The target was a putative pterin-4-alpha-carbinolamine dehydratase from Actinomycetota, possibly a single domain of it. Its site comprised two helices and the neighbouring strand and loops, mixing charged and hydrophobic side chains. The binder was an antibody Fv, numbered sequentially along VH and VL. Every structure and binding outcome here came from computational prediction, not measurement.

Target sequence: MAWHEEGSALVQDYEFGDFAGAIRFVNEVARLAEAKGHHPDILIHGWNKVRLTLSTHTSGTVTDLDRGLAADIDDL

Starting design: VH: EVKLLESGGGLVQPGGSLKLSCAASGFTFSNTIMNWVRQAPGKGLEWIGEISSDGDTTNYTPSLKDKFIISRDNAKNTLYLQMIKVRSEDTALYYCVRERIRSPQLASWGQGTLVTVSA VL: QAVVTQESALTTSPGETVTLTCRSSTGAVTKSHDVNWVQEKPDHLFTGLIGGNGSRVPGVPARFSGSLIGDKAALTITGAQTEDEAIYFCALGGSALYVFGGGTKLTVL

Predicted structure:
């Protein structure tokens, strides 16, 4: 379970037991993102799956902000 | 090293109340969902409930919803369990549990604090 | 409410592979149950082992693995060691609710 680069973004996929579990995870990610002032794209799909995409819109590459948020998400 | 230390257990009479504490260190407490679990003597484990990292959302085992209040103080790295109108069946070891929510995992447990409800 | 059932006791020997199981009274155990496995050592020393997506908690030895076998959840210890003598609990539920089994006492002789 590691972040991988797709173009200029870090991407990771998650699967939970149900929709409520996916939402619970997304809510905690949202709190981290607001606290850091750096926000991922968050996709909930297939009712119990989440894809997180971390990118910096003003940059053409993965930044320390992206890596920092990824590390905090890994510690959840 | 993740450390969780429960305290505040002891002898309490039926109908009384008690507030348990859990001191946390070794991780970013304010980013972590926390849980309480109990084990009555000679019995299995019973999940009591969880609290969101900011303290705003709690979920409980439905049959226990009116018996317990979970809260936290992120400035003190402390999780709490308020026990209300205790009964003899509430005699148990009470454990504080750090959850890793991305999998999810009931990952790190404290040693427990004993609550004895006796007339 | 579901009743979660585990073997009360199992005996194995160092180096052997042993499998503990976890069954629900309400039907087959599936990925939606977010199965967790937890180890208890004396005195009341609890450690998480396996999470709902089958991943090991950081620091848990690779000999521990979780799976679904038929209608049950399973914890497999590949190459059991004497320090694995403990009580093992499974927990079934969704993201906001867990129900624990009664625990399996594993003896390693």
């Amino acid at each position: 379970m590691a972040w991988h680069e797709e173009g200029s973004a870090l991407v990771q996929d998650y699967e939970f037991g149900d929709f409520a579990g996916a939402i619970r995870f997304v809510n905690e990610v949202a709190r981290l993102a607001e606290a850091k002032g750096h926000h991922p794209d968050i996709l909930i799909h297939g009712w119990n799956k989440v894809r997180l995409t971390l990118s910096t819109h003003t940059s053409g590459t993965v930044t320390d902000l992206d890596r920092g948020l990824a590390a905090d998400i890994d510690d959840l | 090293e993740v450390k969780l230390l429960e305290s505040g257990g002891g002898l309490v009479q039926p109908g009384g109340s008690l507030k348990l504490s859990c001191a946390a260190s070794g991780f970013t407490f304010s980013n972590t969902i926390m849980n309480w679990v109990r084990q009555a003597p000679g019995k299995g484990l019973e999940w009591i409930g969880e609290i969101s990292s900011d303290g705003d959302t709690t979920n409980y085992t439905p049959s226990l919803k009116d018996k317990f209040i979970i809260s936290r103080d992120n400035a003190k790295n402390t999780l709490y369990l308020q026990m209300i109108k205790v009964r003899s069946e509430d005699t148990a070891l009470y454990y504080c549990v750090r959850e890793r929510i991305r999998s999810p995992q009931l990952a790190s447990w404290g040693q427990g604090t004993l609550v004895t409800v006796s007339a | 409410q579901a009743v979660v059932t585990q073997e009360s006791a199992l005996t194995t020997s160092p180096g052997e592979t042993v499998t503990l199981t976890c069954r629900s009274s309400t039907g087959a155990v599936t990925k939606s149950h977010d199965v967790n496995w937890v180890q208890e050592k004396p005195d009341h020393l609890f450690t998480g082992l396996i999470g709902g997506n089958g991943s090991r908690v950081p620091g848990v030895p690779a000999r521990f693995s979780g799976s679904l076998i038929g209608d049950k959840a399973a914890l497999t210890i590949t190459g059991a060691q004497t320090e694995d003598e403990a009580i093992y609990f499974c927990a079934l539920g969704g993201s906001a609710l867990y129900v624990f089994g009664g625990g399996t006492k594993l003896t390693v002789l």

In the starting model, VH Glu50 and Glu99 formed salt bridges with target Arg24, while VH Ser53 hydrogen-bonded to Glu28 on the same helix. VH Ile101 and Arg102 lay against target Phe25, and VL touched the region around Glu15 and Gly17. Each step was compared with the current lead, initially this design.

VH S53F with VL S95P was predicted to bind far more weakly. No reliable pose emerged. Ser53, in CDR-H2, had bonded to target Glu28, and Ser95, in CDR-L3, to Gly21 and Arg24. Both substitutions removed a hydroxyl, and proline also lacks a backbone NH, so either could have been responsible.

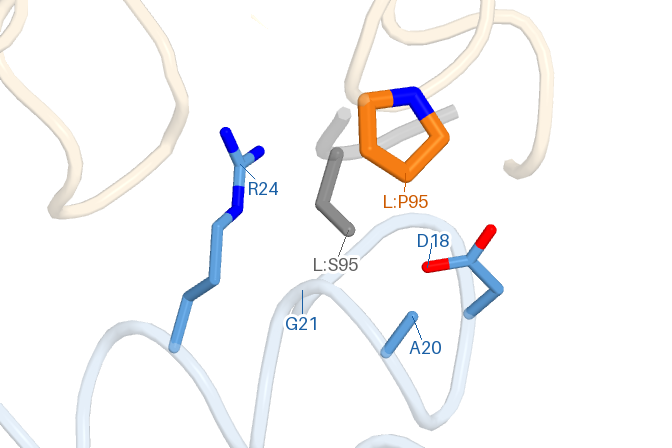
VL S95P near target Asp18, Gly21 and Arg24, with the old side chain gray, the new one orange and target residues blue. The close-ups each come from a single predicted structure, whose polar contacts are dashed; the discussion ignores those that don't recur across predictions.

VH N31R with VL S32V was expected to leave affinity about unchanged. In CDR-H1, Arg31 turned a glancing contact into packing on target Leu32 and a salt bridge with Asp72, but came close to the like-charged Lys36. Val32, in CDR-L1, added contact with target Trp47, while VH Arg98 lost its salt bridge to Asp75. Gains and costs may have cancelled, and neither substitution was kept.

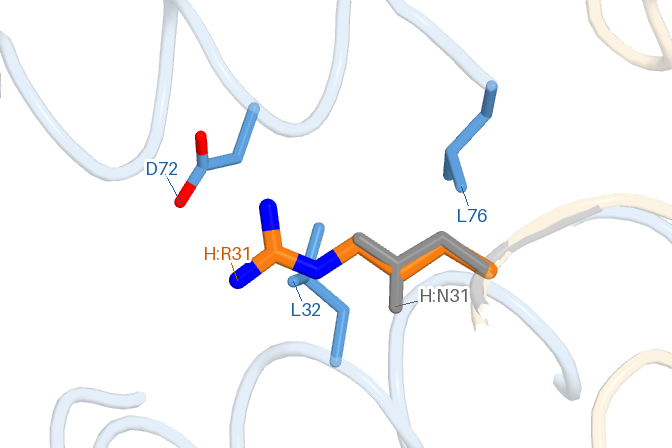
VH N31R beside target Leu32, Asp72 and Leu76.

VH I33V/E99D scored level with the current lead and was not adopted. The smaller Val33, in CDR-H1, still touched target Glu28 but no longer Arg24. Asp99, in CDR-H3, preserved the salt bridge with Arg24, suggesting that a shorter acid could serve there.

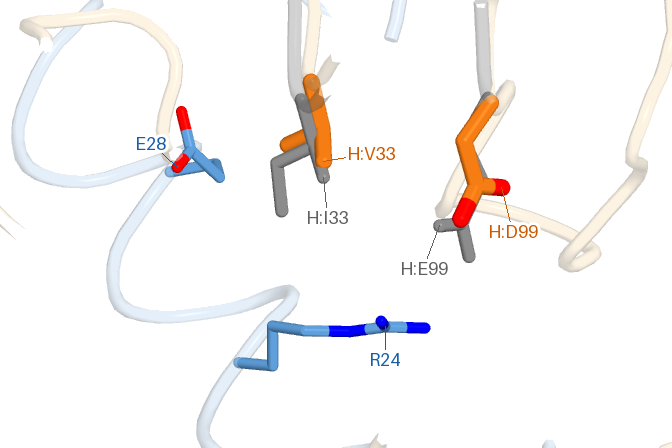
VH I33V/E99D with target Arg24 and Glu28.

VH S53N/R102K was expected to reduce affinity sharply. The complex could not be modelled with confidence. Arg102, in CDR-H3, had rested on target Tyr14, Phe25 and Asp74 and bonded to the Asp74 backbone. Lysine retains the charge but lacks the flat guanidinium group, and asparagine is bulkier than Ser53, so even these modest changes may have spoiled the fit.

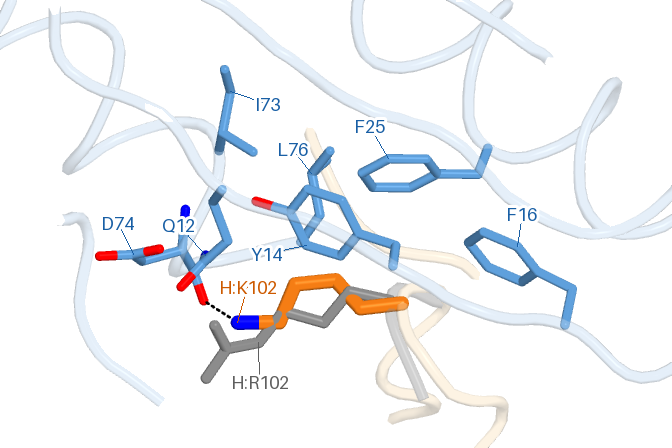
VH R102K among target Tyr14, Phe25, Asp74 and Leu76.

For VH I33R/S53M, the prediction was much worse binding. Again there was no dependable pose. Ile33 had packed on target Arg24 and Glu28, so an arginine there risked repulsion from Arg24, while methionine could not reproduce the hydroxyl bond from Ser53 to Glu28.

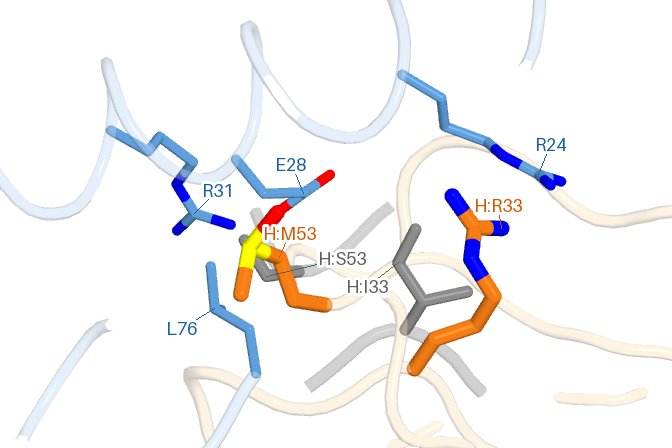
VH I33R/S53M near target Arg24, Glu28 and Arg31.

VH N31T/I101L was inferior by the score. Thr31 settled against target Leu32. Leu101, in CDR-H3, gained a backbone bond to Leu76 but lost the packing that isoleucine had made on Phe25 and Leu76. Neighbouring VH Arg102 also let go of Phe25 and Asp74, which hinted that branching at the beta carbon of residue 101 helped seat the loop.

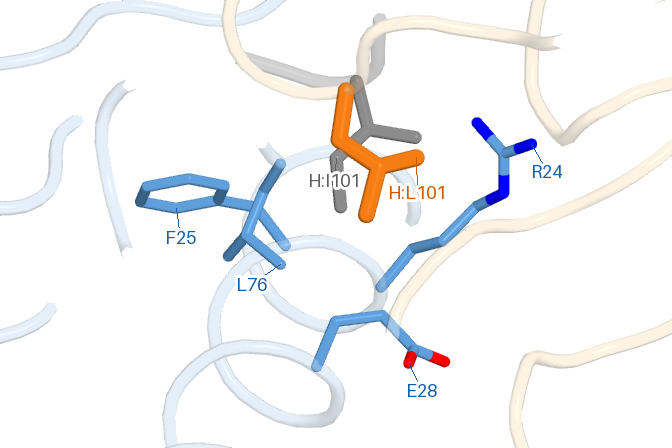
VH I101L with target Arg24, Phe25, Glu28 and Leu76.

VH E50N/P104R made little difference to predicted binding and was set aside. Asn50, in CDR-H2, gave up the salt bridge with target Arg24. Arg104, in CDR-H3, reached the Glu15 backbone and Phe16, and CDR-H1 picked up hydrogen bonds to Asp75. These additions may have offset the loss.

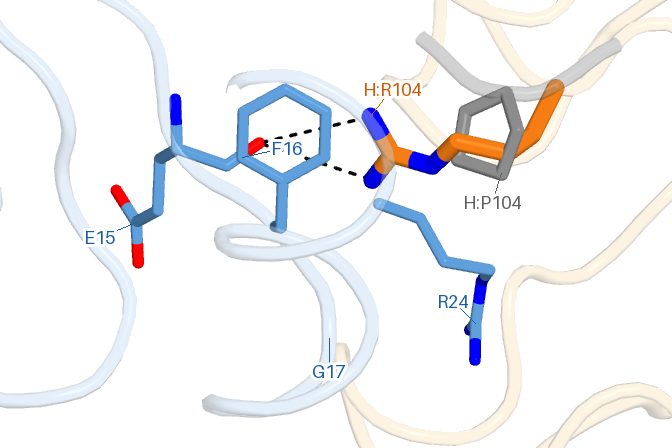
VH P104R near target Glu15, Phe16 and Gly17.

VH R100H with VL G93Y was predicted to bind more tightly and became the current lead. In CDR-L3, where glycine had made no lasting contact, Tyr93 packed on target Arg24 and hydrogen-bonded to it. His100, in CDR-H3, lost arginine's bond to the Asp74 backbone and only grazed Leu76. Elsewhere, VL Asn53 gained a bond to the Glu15 backbone and VH Arg98 lost its salt bridge. Tyrosine, whose ring and hydroxyl both suit arginine, was the likelier contributor, though it was not tested alone.

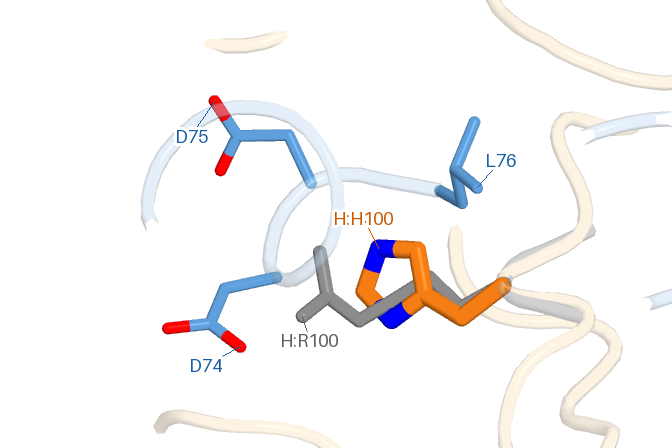
VH R100H beside target Asp74, Asp75 and Leu76.

VH I101V with VL S32K was expected to enhance affinity further, and both were carried forward. Val101, smaller but still beta-branched, retained the packing on target Arg24, Phe25, Glu28 and Leu76, along with a backbone bond to Leu76. Lys32 reached target Trp47, whereas serine had only brushed Gly17 and Asp18. VH Ser53 also gained a bond to Arg31. A long cationic side chain suits a tryptophan ring, but the credit could not be divided.

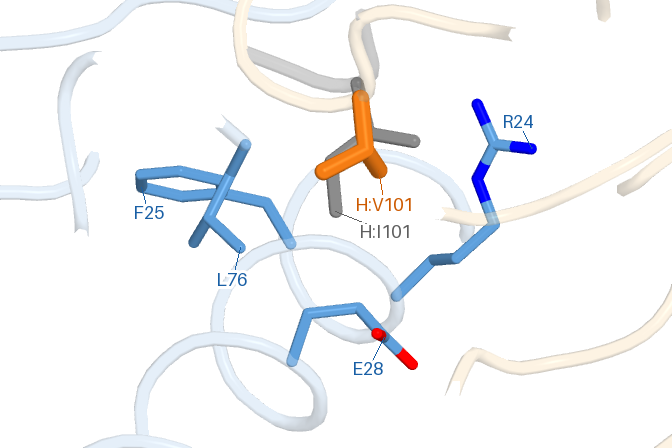
VH I101V against target Arg24, Phe25, Glu28 and Leu76.

VL D34F/N53R was expected to hurt binding considerably. Phe34, in CDR-L1, lay on target Phe16 and Gly17 but lost aspartate's hydrogen bond to the Gly17 backbone. Arg53, in CDR-L2, traded a bond to the Glu15 backbone for a salt bridge with its side chain. This edge of the site appeared to prefer small polar partners for its backbone.

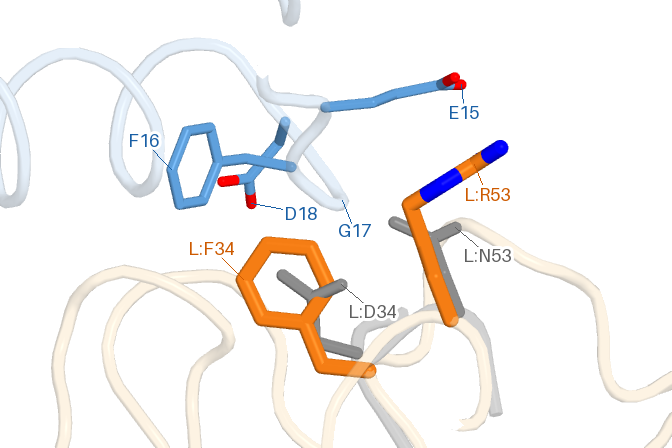
VL D34F/N53R along target Glu15, Phe16, Gly17 and Asp18.

VL D34N/S95N was predicted to bind worse. Asn95 kept the backbone bond to target Asp18 that serine made in the current lead. Asn34, however, lost the Gly17 bond, and VL Asn53 lost its bond to Glu15. Since asparagine nearly matches aspartate in size, the carboxylate itself may have mattered.

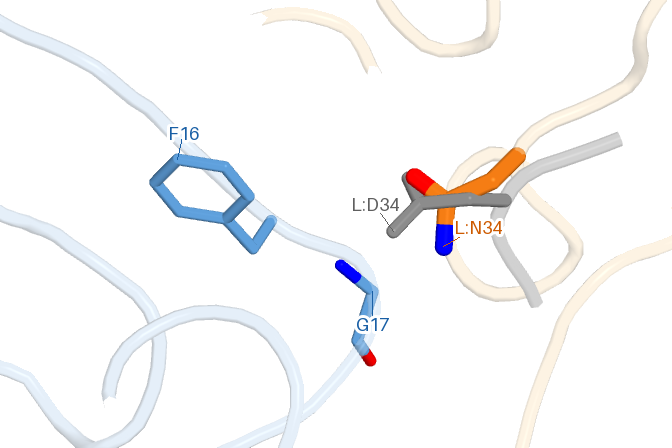
VL D34N beside target Phe16 and Gly17.

VH S53T/R102P was far inferior by the score. Thr53 still bonded to target Glu28 but no longer to Arg31. Pro102 touched Phe25 and Leu76 but lacked the bond to the Asp74 backbone, and VH Val101 lost its packing on Arg24, Glu28 and Leu76. Proline may have distorted CDR-H3, although a cost from threonine could not be excluded.

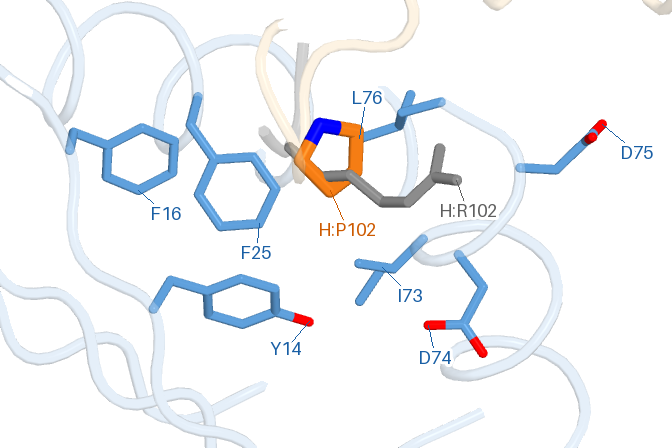
VH R102P among target Phe25, Asp74 and Leu76.

VH I33V with VL G94Y was superior by the score and became the current lead. Val33 again kept target Glu28 and released Arg24, while VH Arg102 added packing on Leu76. Tyr94, in CDR-L3, barely reached Asp18, like the glycine before it. The contacts did not clearly explain the gain, and I33V had earlier belonged to a neutral pair.

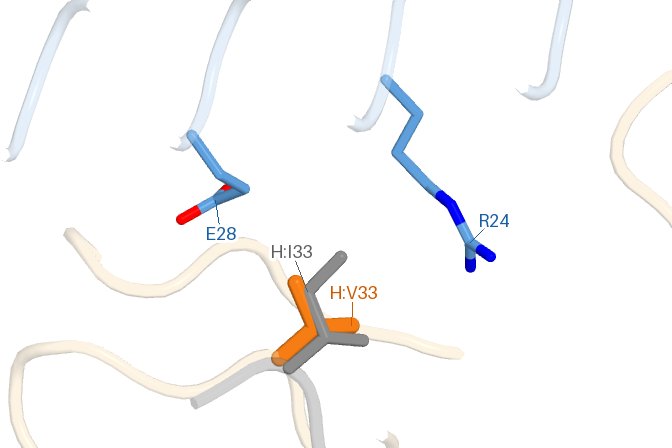
VH I33V with target Arg24 and Glu28.

VL D34H/N53L was predicted to bind much more weakly. His34 maintained a bond to the target Gly17 backbone, but Leu53 could not bond to Glu15 and lost steady contact. VL Lys32 also left Trp47, and new VH contacts with Asp75 and Leu76 did not compensate. A bond to Gly17 was therefore apparently insufficient by itself.

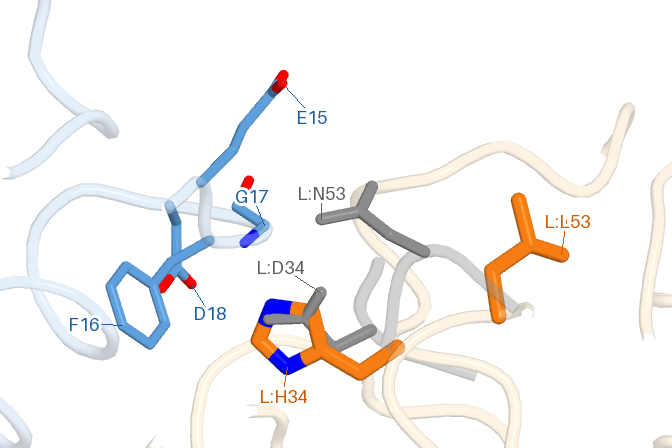
VL D34H/N53L along target Glu15, Phe16 and Gly17.

VH E99L with VL Y93V was expected to reduce affinity. Leu99 forfeited the salt bridge with target Arg24, and Val93 lost tyrosine's hydrogen bond to Arg24 and its packing on Gly21 and Arg24. VL contacts with Trp47 and Glu15 also disappeared. Aliphatic side chains seemed poor partners for this arginine.

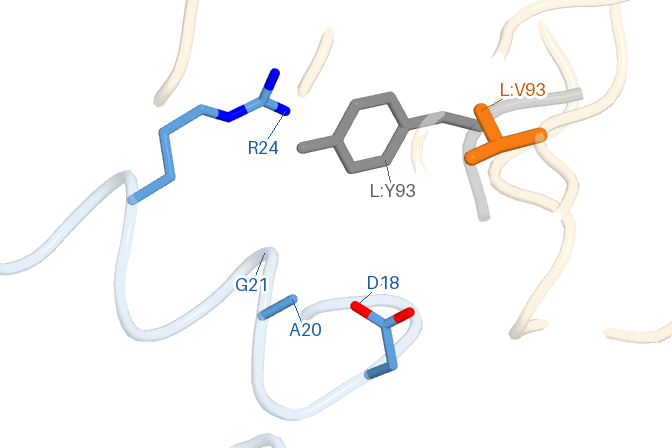
VL Y93V near target Gly21 and Arg24.

With VH E99K/R102L, binding was predicted to be far worse. No trustworthy pose was found. Lys99 put a positive charge where an acid had paired with target Arg24, and the leucine side chain at 102 could not hydrogen-bond to the Asp74 backbone. Either was a plausible cause.

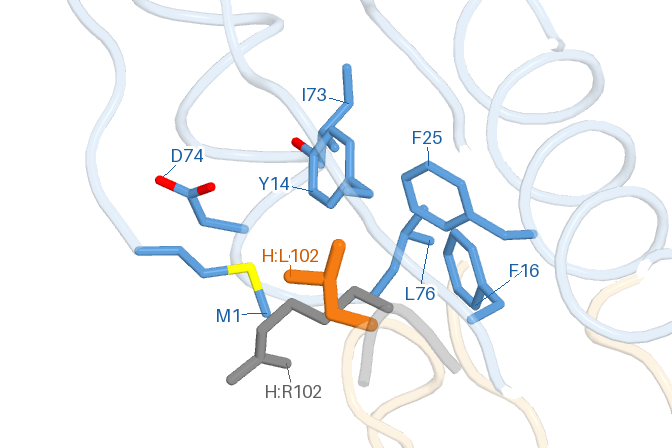
VH R102L among target Phe25, Asp74 and Leu76.

VH E50K with VL Y93R was expected to hurt greatly. The model gave no convincing arrangement of the complex. Glu50 and Tyr93 had both engaged target Arg24, and making both cationic probably replaced attraction with repulsion.

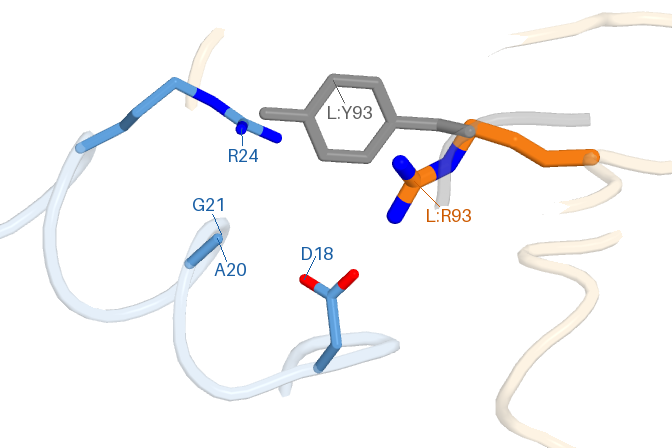
VL Y93R near target Asp18, Gly21 and Arg24.

VH R102T with VL N53S was predicted to bind far more weakly. The pose was too uncertain to assign contacts. Arg102 had bonded to the target Asp74 backbone and Asn53 to that of Glu15, and the replacements, though polar, may have been too short to reach.

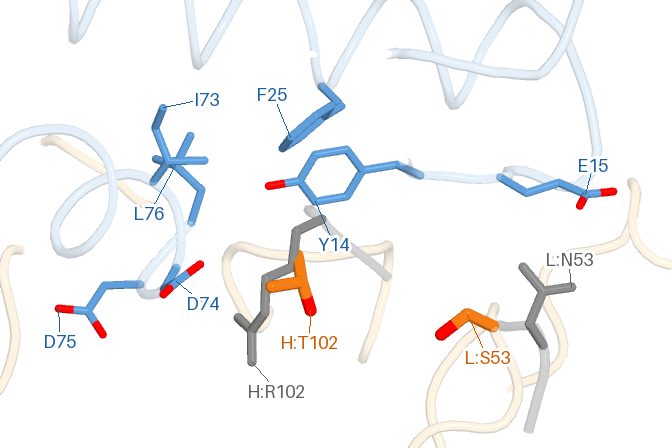
VH R102T and VL N53S, laid onto the earlier design's pose, with target Glu15, Phe25 and Asp74.

The best design overall carried VH I33V/R100H/I101V and VL S32K/G93Y/G94Y. It was predicted to bind far better than the start, with a confidently modelled interface.

Final design: VH: EVKLLESGGGLVQPGGSLKLSCAASGFTFSNTVMNWVRQAPGKGLEWIGEISSDGDTTNYTPSLKDKFIISRDNAKNTLYLQMIKVRSEDTALYYCVREHVRSPQLASWGQGTLVTVSA VL: QAVVTQESALTTSPGETVTLTCRSSTGAVTKKHDVNWVQEKPDHLFTGLIGGNGSRVPGVPARFSGSLIGDKAALTITGAQTEDEAIYFCALYYSALYVFGGGTKLTVL

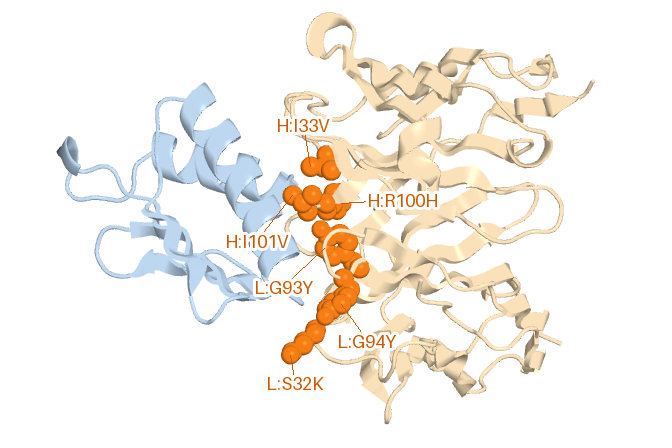
The whole final complex, with the target pale blue, the binder pale orange and side chains that differ from the start as orange spheres.

Because substitutions came in pairs, the preferences of individual positions remained inferences. The predictions favored surrounding target Arg24 with an acid at VH 99, tyrosine at VL 93 and glutamate at VH 50, although the last could be lost without net cost alongside VH P104R. Over the hydrophobic patch at target Phe25 and Leu76, they favored a beta-branched residue at VH 101 and arginine at VH 102, which also reached the Asp74 backbone. Target Glu28 was best served by serine at VH 53 and a compact hydrophobic residue at VH 33. On the VL side, the preferred partners were Asp34 and Asn53 for the backbone of target Gly17 and Glu15, Ser95 for Asp18, and Lys32 for Trp47.

The predictions argued against positive charge at VH 33, 50 and 99 or VL 93, close to target Arg24, and against exchanging backbone hydrogen bonds for bulk. Every pair that replaced VH Ser53, VH Arg102, VL Asp34 or VL Asn53 was predicted to weaken binding, even when the replacement was chemically similar.